The starting design is a 115-residue nanobody (VHH), modeled with all three CDRs against a bacterial CENP-V/GFA domain-containing protein.

Starting design: QLQLVESGGGLVQAGGSMRLSCAASRNINLDEAGWHRQAPGKQRELVAKIFLKHINYADSVKGRFTISRDNTKNTVYLQMNSLKVEDTAVYYCAAFDFNEVEEYWGQGTQVTVSS

Target: MLAATCHCKAVHIEVDAPPAAFNACQCSICRRYGALWAYYRPDEVRIAGETEFYCWGDRTLEFHRCRQCGCVTHWAPTDRTETRMAVNGRLFDPADVATVPVRGSPGPA

Co-folded model of the target and the binder:
């Protein structure tokens, strides 16, 4: 069990375990957010609190943020039967994820 | 260590069909996987990609190629129809391991389309 929050604490995230690595994804949206993605199955993640989301193009993913403070919290697929989601690892206490390596992936411009 | 093994390539007449297979060595659900190709003297280009339930095709292959996957076999496929000489290339399978945050590539399989 590992917990994370947005800055204002209105959004709480609990995951079953820390990820093996964070993805510093460099795709157009992700580099602008500066997010560090930790990937999970939906049943490994519990999220409480109100979020808003951004969705565009082919509307595959919802990029969520805290409704109050605006911290990017997670992305989830628009199709709820999908088996992959991501939590923004910047919301974890750095001490709790100190040993998790950060890897990058090149993304579209 | 994830391994990707392509099969199904070879020689085919223009207008013909061919199906490529790419088997992953362990179950990663193939949530993000695809096919790329590289013709002699050209850069490697995306041909088709699955991300979750979304599928993208290069414009040059739309309507002729179909990507699919079978997660029970840890395999992604590329069905290639109405083949053209310009489809001649080495075709590479790629997949993303979400747990390790790593992109993996197969060794490639040659597809040659003769006129």
């Amino acid at each position: 069990m590992l917990a994370a929050t947005c800055h204002c604490k209105a959004v709480h995230i609990e995951v079953d375990a820390p990820p093996a690595a964070f993805n510093a994804c460099q795709c157009s949206i992700c580099r602008r957010y500066g997010a560090l993605w930790a990937y999970y199955r939906p049943d490994e993640v519990r999220i409480a609190g109100e979020t808003e989301f951004y969705c565009w193009g082919d509307r595959t993913l919802e990029f969520h943020r805290c409704r109050q403070c605006g911290c990017v919290t997670h992305w989830a697929p628009t199709d709820r039967t999908e088996t992959r989601m991501a939590v923004n690892g910047r919301l974890f206490d750095p001490a709790d994820v100190a040993t998790v390596p950060v890897r990058g992936s090149p993304g579209p411009a | 260590q994830l391994q990707l093994v392509e099969s199904g390539g070879g020689l085919v007449q223009a207008g013909g069909s061919m199906r490529l297979s790419c088997a992953a060595s362990r179950n990663i659900n193939l949530d993000e996987a695809g096919w790329h190709r590289q013709a002699p003297g050209k850069q490697r280009e995306l041909v088709a990609k699955i991300f979750l339930k979304h599928i993208n095709y290069a414009d040059s292959v739309k309507g002729r190629f179909t990507i699919s996957r079978d997660n029970t076999k840890n395999t992604v496929y590329l069905q290639m129809n109405s083949l053209k000489v310009e489809d001649t290339a080495v075709y590479y399978c790629a997949a993303f391991d979400f747990n390790e945050v790593e992109e993996y590539w197969g060794q490639g399989t040659q597809v040659t389309v003769s006129s």

All structures and binding effects here are computed estimates, not measurements. Numbering runs sequentially along each chain, not by an antibody scheme.

In CDR1, D31 forms a salt bridge with target R84. CDR2 sets F51 against target T60, L61 and W75, while K53 pairs with target D79. In CDR3, F96, F98 and V101 gather around target Y39, and E100 and E102 engage target R103.

## Position 31

When D to E at position 31 is introduced, predicted binding improves. The longer acid keeps the salt bridge to target R84, packs against that arginine and hydrogen-bonds to target T83, although binder E100 loses its salt bridge. This variant becomes the baseline.

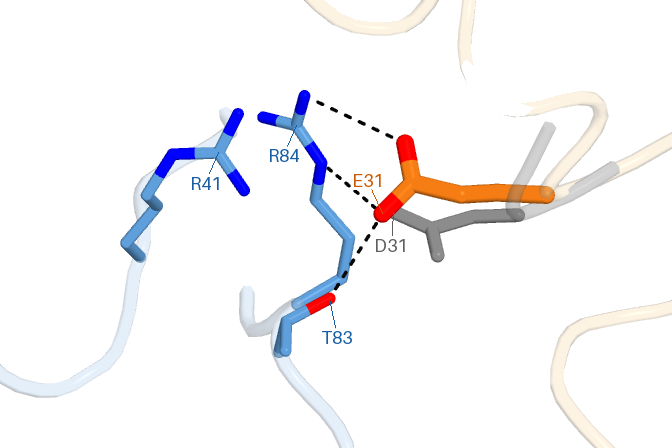
D to E at 31 beside target R41, T83 and R84, with the old side chain gray, the new orange and the target blue. In every panel, a dashed line is a polar contact in that particular model; the description keeps to bonds found in a majority of the models.

## Position 53

Modeled here is K to N at position 53, and it appears to impair binding. Lysine's salt bridge to target D79 disappears and the nanobody docks differently, with N53 just grazing target R46. The positive charge may help position CDR2.

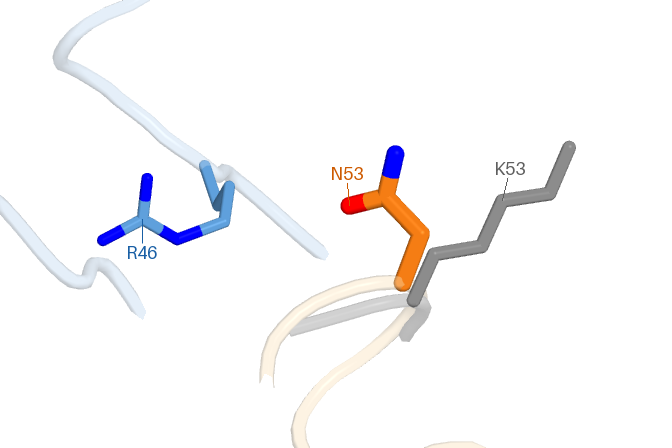
K to N at 53 near target R46, with the old binder overlaid on the new pose.

## Positions 29, 32 and 99

Bearing N to G at position 29, E to Y at 32 and N to S at 99, the nanobody is predicted to bind more strongly. Y32 lies against target G107 and P108, where glutamate had no lasting contact. G29 and S99 contribute little direct contact, and framework R69 gains a salt bridge to target E82. A ring against proline plausibly helps, but no mutation is isolated. All three enter the baseline.

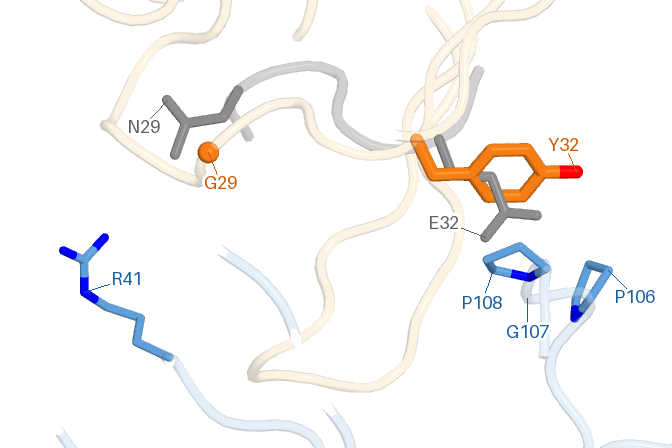
E to Y at 32 and N to G at 29, with target R41 and P106 to P108.

## Positions 54, 98 and 103

If H to N at position 54, F to L at 98 and E to F at 103 are made, expected binding is far worse. N54 loses histidine's hydrogen bond to target D58, and L98 no longer reaches target P108. Closer packing of F103 on target P106 apparently cannot compensate.

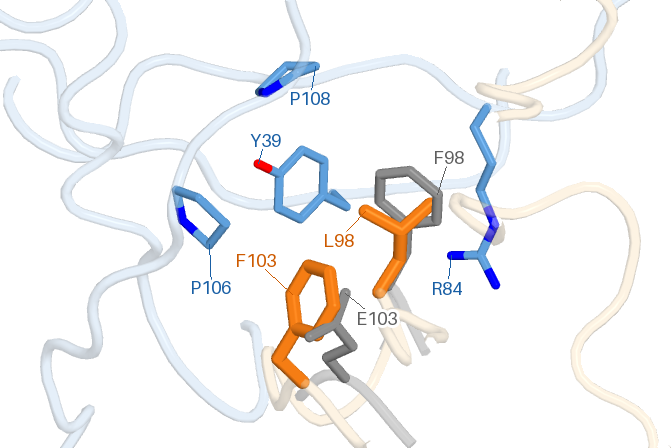
F to L at 98 and E to F at 103, with target Y39, R84, P106 and P108.

## Position 96

Introducing F to T at position 96 sharply lowers predicted binding. Phenylalanine covers target Y39, S105 and G107, whereas threonine yields no reliable placement of the nanobody. The small polar side chain probably leaves that space unfilled.

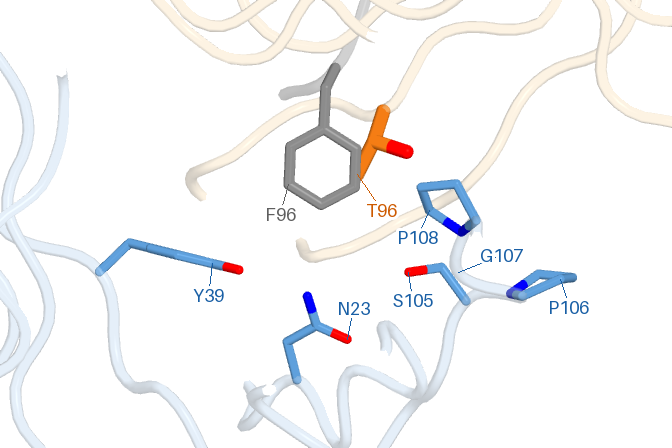
F to T at 96, with target N23, Y39 and S105 to P108.

## Positions 52, 100 and 101

When the baseline takes L to I at position 52, E to D at 100 and V to I at 101, predicted binding declines steeply. I52 adds packing on target W75 and P77, and D100 keeps the backbone hydrogen bond to target R103, but I101 loses the one to target S105. Extra bulk at 101 may be responsible.

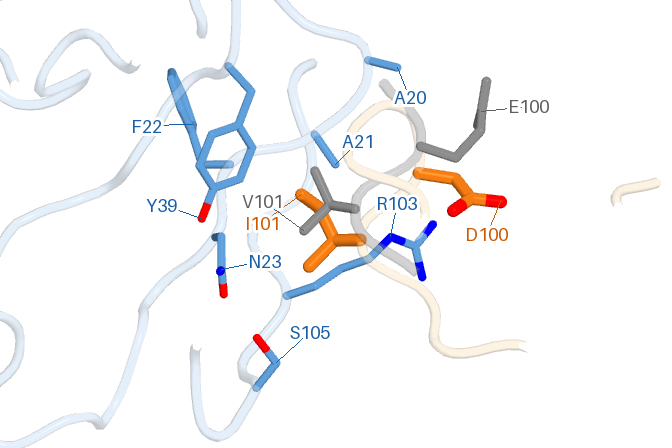
V to I at 101 and E to D at 100, with target A20 to N23, Y39, R103 and S105.

## Positions 31, 53 and 99

The model combines E to D at position 31, K to N at 53 and S to F at 99, which appear to impair binding. D31 keeps glutamate's contacts, N53 hydrogen-bonds to target D79 and E82, and F99 rests on target A20. These contacts do not explain the decline, though binder R69 loses its salt bridge.

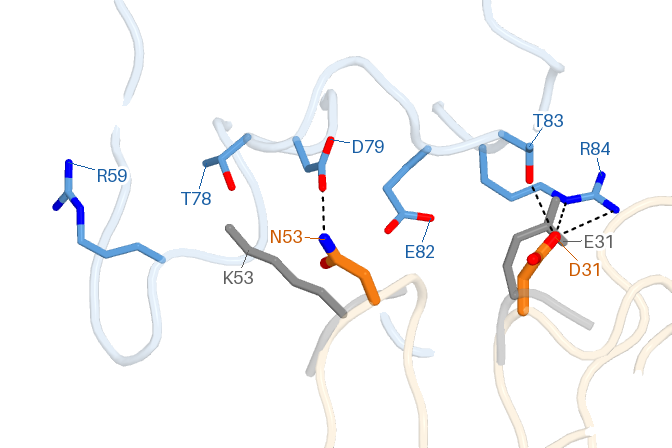
K to N at 53 and E to D at 31, with target D79, E82, T83 and R84.

## Positions 32, 56 and 99

Bearing Y to L at position 32, N to D at 56 and S to Y at 99, the nanobody has about the same predicted affinity. Leucine covers target G107 and P108 as tyrosine does, suggesting that a ring is unnecessary. D56 stays clear of the interface, and Y99 leans on target A20. The baseline is kept.

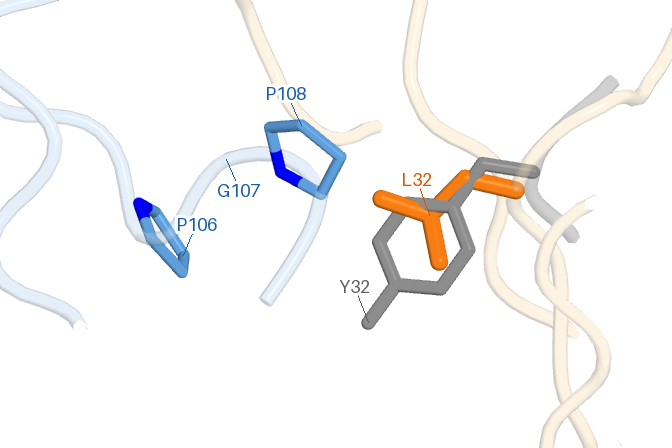
Y to L at 32 beside target P106, G107 and P108.

## Positions 31, 101 and 103

If E to D at position 31, V to I at 101 and E to H at 103 are made, computed binding is much worse. D31 retains its partners and H103 settles on target P106, but I101 again lacks the backbone hydrogen bond to target S105. Binder K53 also leaves target D79.

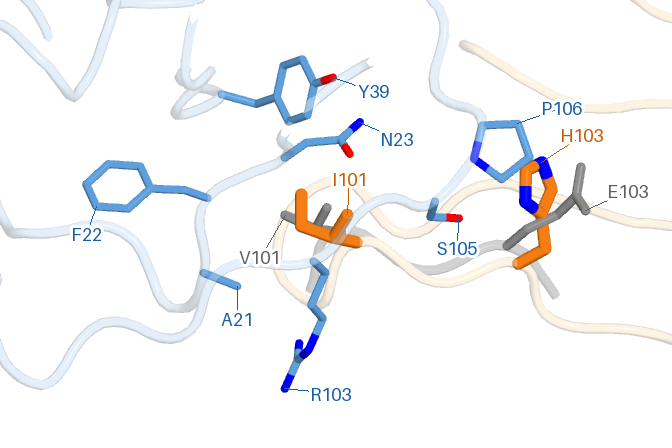
V to I at 101 and E to H at 103, with target N23, Y39, R103, S105 and P106.

## Positions 28, 51 and 101

Introducing I to L at position 28, F to Y at 51 and V to Y at 101 greatly lowers predicted binding, leaving the docking uncertain. I28 is peripheral, so likelier causes are a hydroxyl near hydrophobic target L61 and W75, or a large ring where valine fits against target N23 and Y39.

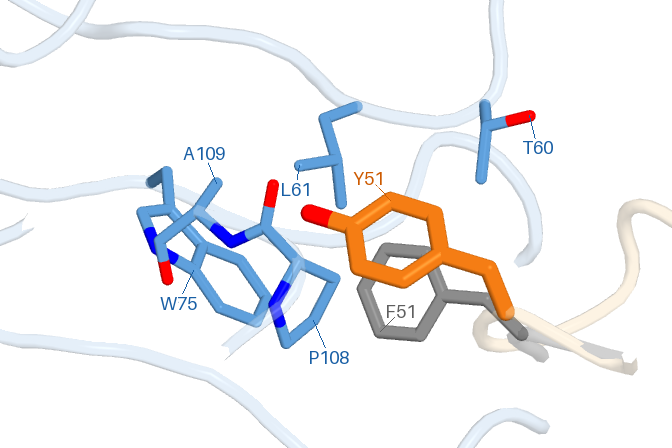
F to Y at 51, overlaid on the earlier pose, with target T60, L61, W75 and P108.

## Position 98

When F to I at position 98 is introduced, predicted binding falls severely and no dependable complex emerges. Phenylalanine spans target Y39, R84 and P108. Its flat ring probably suits these aromatic, cationic and proline surfaces better than a branched chain does.

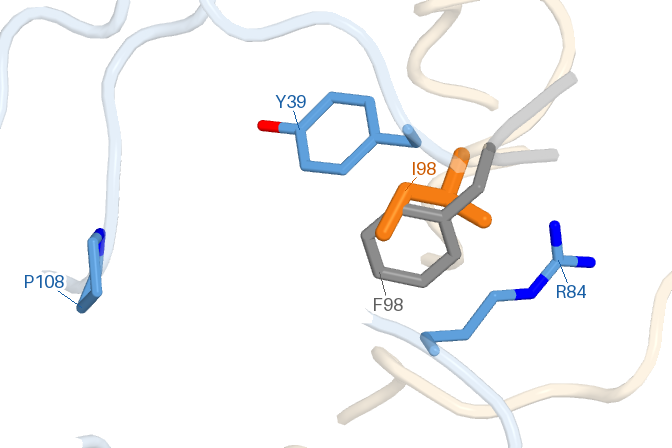
F to I at 98 among target Y39, R84 and P108.

## Positions 31, 32 and 96

Modeled together, E to T at position 31, Y to V at 32 and F to V at 96 appear to impair binding badly, with no trustworthy pose. The variant removes the charge facing target R84 and shrinks both side chains covering target G107. Losing the ring at 96 could suffice, as with threonine.

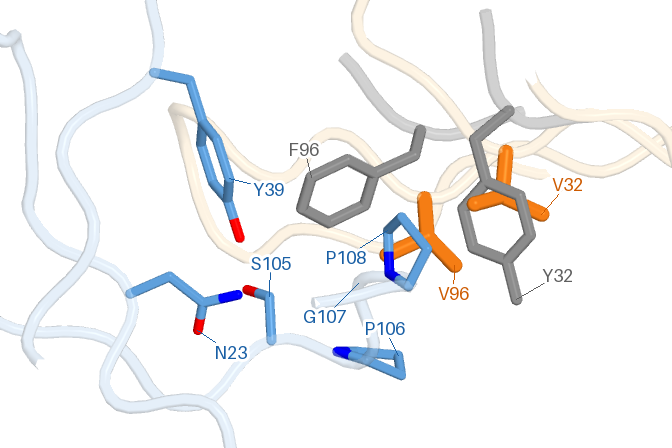
F to V at 96 and Y to V at 32, overlaid on the earlier pose, with target Y39 and S105 to P108.

## Positions 51, 98 and 102

Bearing F to G at position 51, F to L at 98 and E to Q at 102, the nanobody is predicted to bind far less strongly and cannot be placed reliably. It gives up the rings against target W75 and R84 and the charge paired with target R103. Any of these losses could contribute.

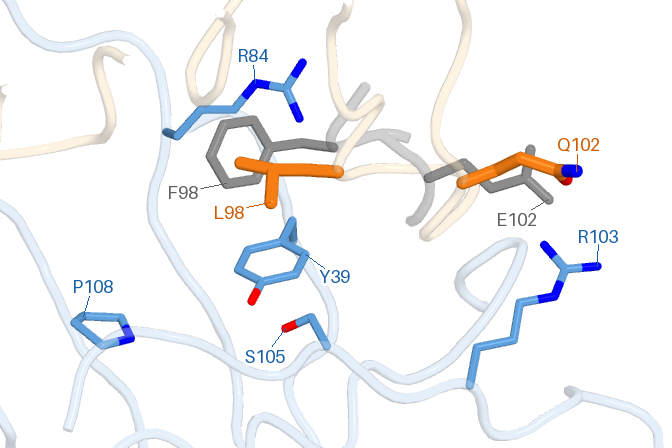
F to L at 98 and E to Q at 102, with target Y39, R84, R103 and P108.

## Positions 32, 52 and 53

If Y to F at position 32, L to K at 52 and K to E at 53 are made, expected binding is far worse. The nanobody relocates, putting F32 on target H12 and K52 by target I47 and A48. Repulsion between E53 and target D79 may disfavor the original site.

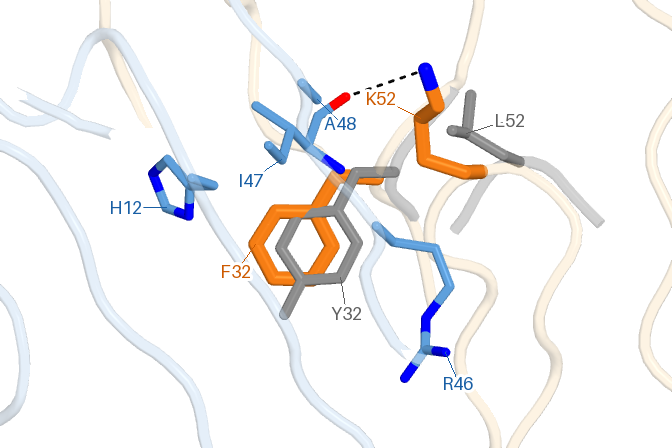
L to K at 52 and Y to F at 32 near target H12, I47 and A48, with the old binder overlaid on the new pose.

## Alanine at position 99

Introducing S to A at position 99 leaves predicted binding essentially intact. Both residues only brush target A20, so the hydroxyl seems dispensable. The baseline keeps serine.

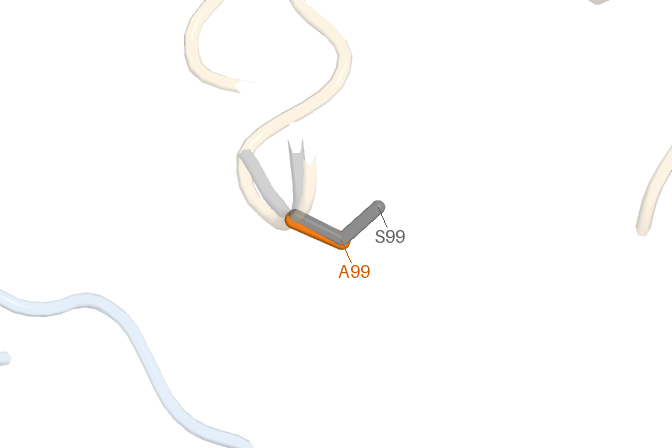
S to A at 99, with no target residue near enough to draw.

## Position 28

When I to E at position 28 is introduced, modeled binding declines. Glutamate, like isoleucine, merely skims target R84 and forms no salt bridge. The cost may be indirect, as binder R69 loses its bridge to target E82 and CDR2 contacts rearrange.

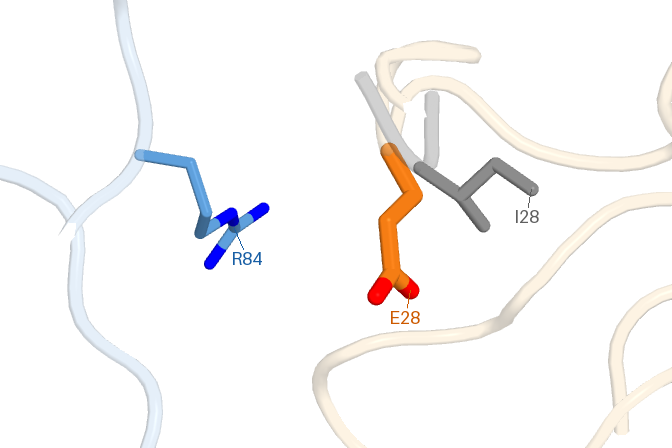
I to E at 28 near target R84.

## Asparagine at position 99

Modeled here is S to N at position 99, which appears to leave binding about the same. The restored asparagine makes only glancing contact with target A20, A21 and R84, consistent with a tolerant edge position. Serine stays.

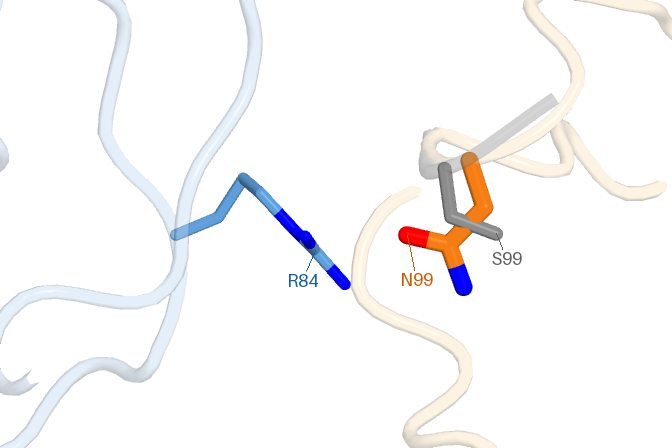
S to N at 99 near target R84.

## Positions 52, 96 and 99

Bearing L to Q at position 52, F to I at 96 and S to G at 99, the nanobody is predicted to bind far more weakly. In its altered pose, Q52 meets target R46 and I47, I96 trades target Y39 for H12, and G99 has no steady partner. The missing ring at 96 is again a plausible cause.

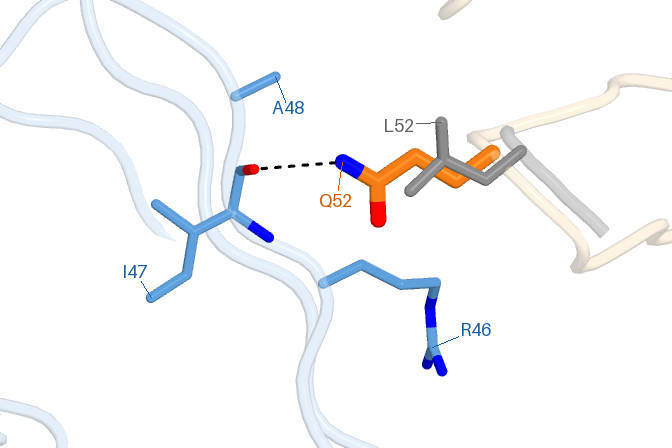
L to Q at 52 near target R46, I47 and A48, with the old binder overlaid on the new pose.

## What the predictions favor

The best design carries N to G at position 29, D to E at 31, E to Y at 32 and N to S at 99. Its predicted binding is far better than the starting design's, with moderate confidence in the interface.

Final design: QLQLVESGGGLVQAGGSMRLSCAASRNIGLEYAGWHRQAPGKQRELVAKIFLKHINYADSVKGRFTISRDNTKNTVYLQMNSLKVEDTAVYYCAAFDFSEVEEYWGQGTQVTVSS

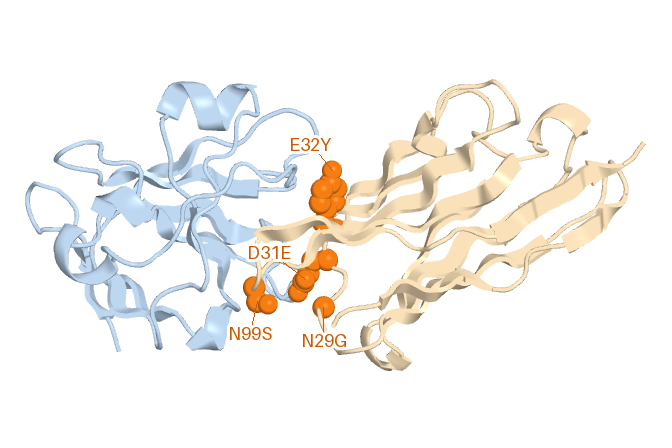
The final complex, with the target pale blue, the binder pale orange and changed side chains as orange spheres.

The predictions most clearly favor phenylalanines at 96 and 98, against target Y39 and the S105 to P108 loop. They also prefer glutamate at 31 for target R84 and lysine at 53 near target D79. Combined mutations give less direct support for a large hydrophobic residue at 32, compact valine at 101, E102 opposite target R103, and F51, L52 and H54 around target T60.

Position 99 tolerates varied side chains. The changes to avoid are replacing either CDR3 phenylalanine with a smaller non-aromatic residue, removing the positive charge at 53, placing glutamate at 28 and, probably, enlarging 101.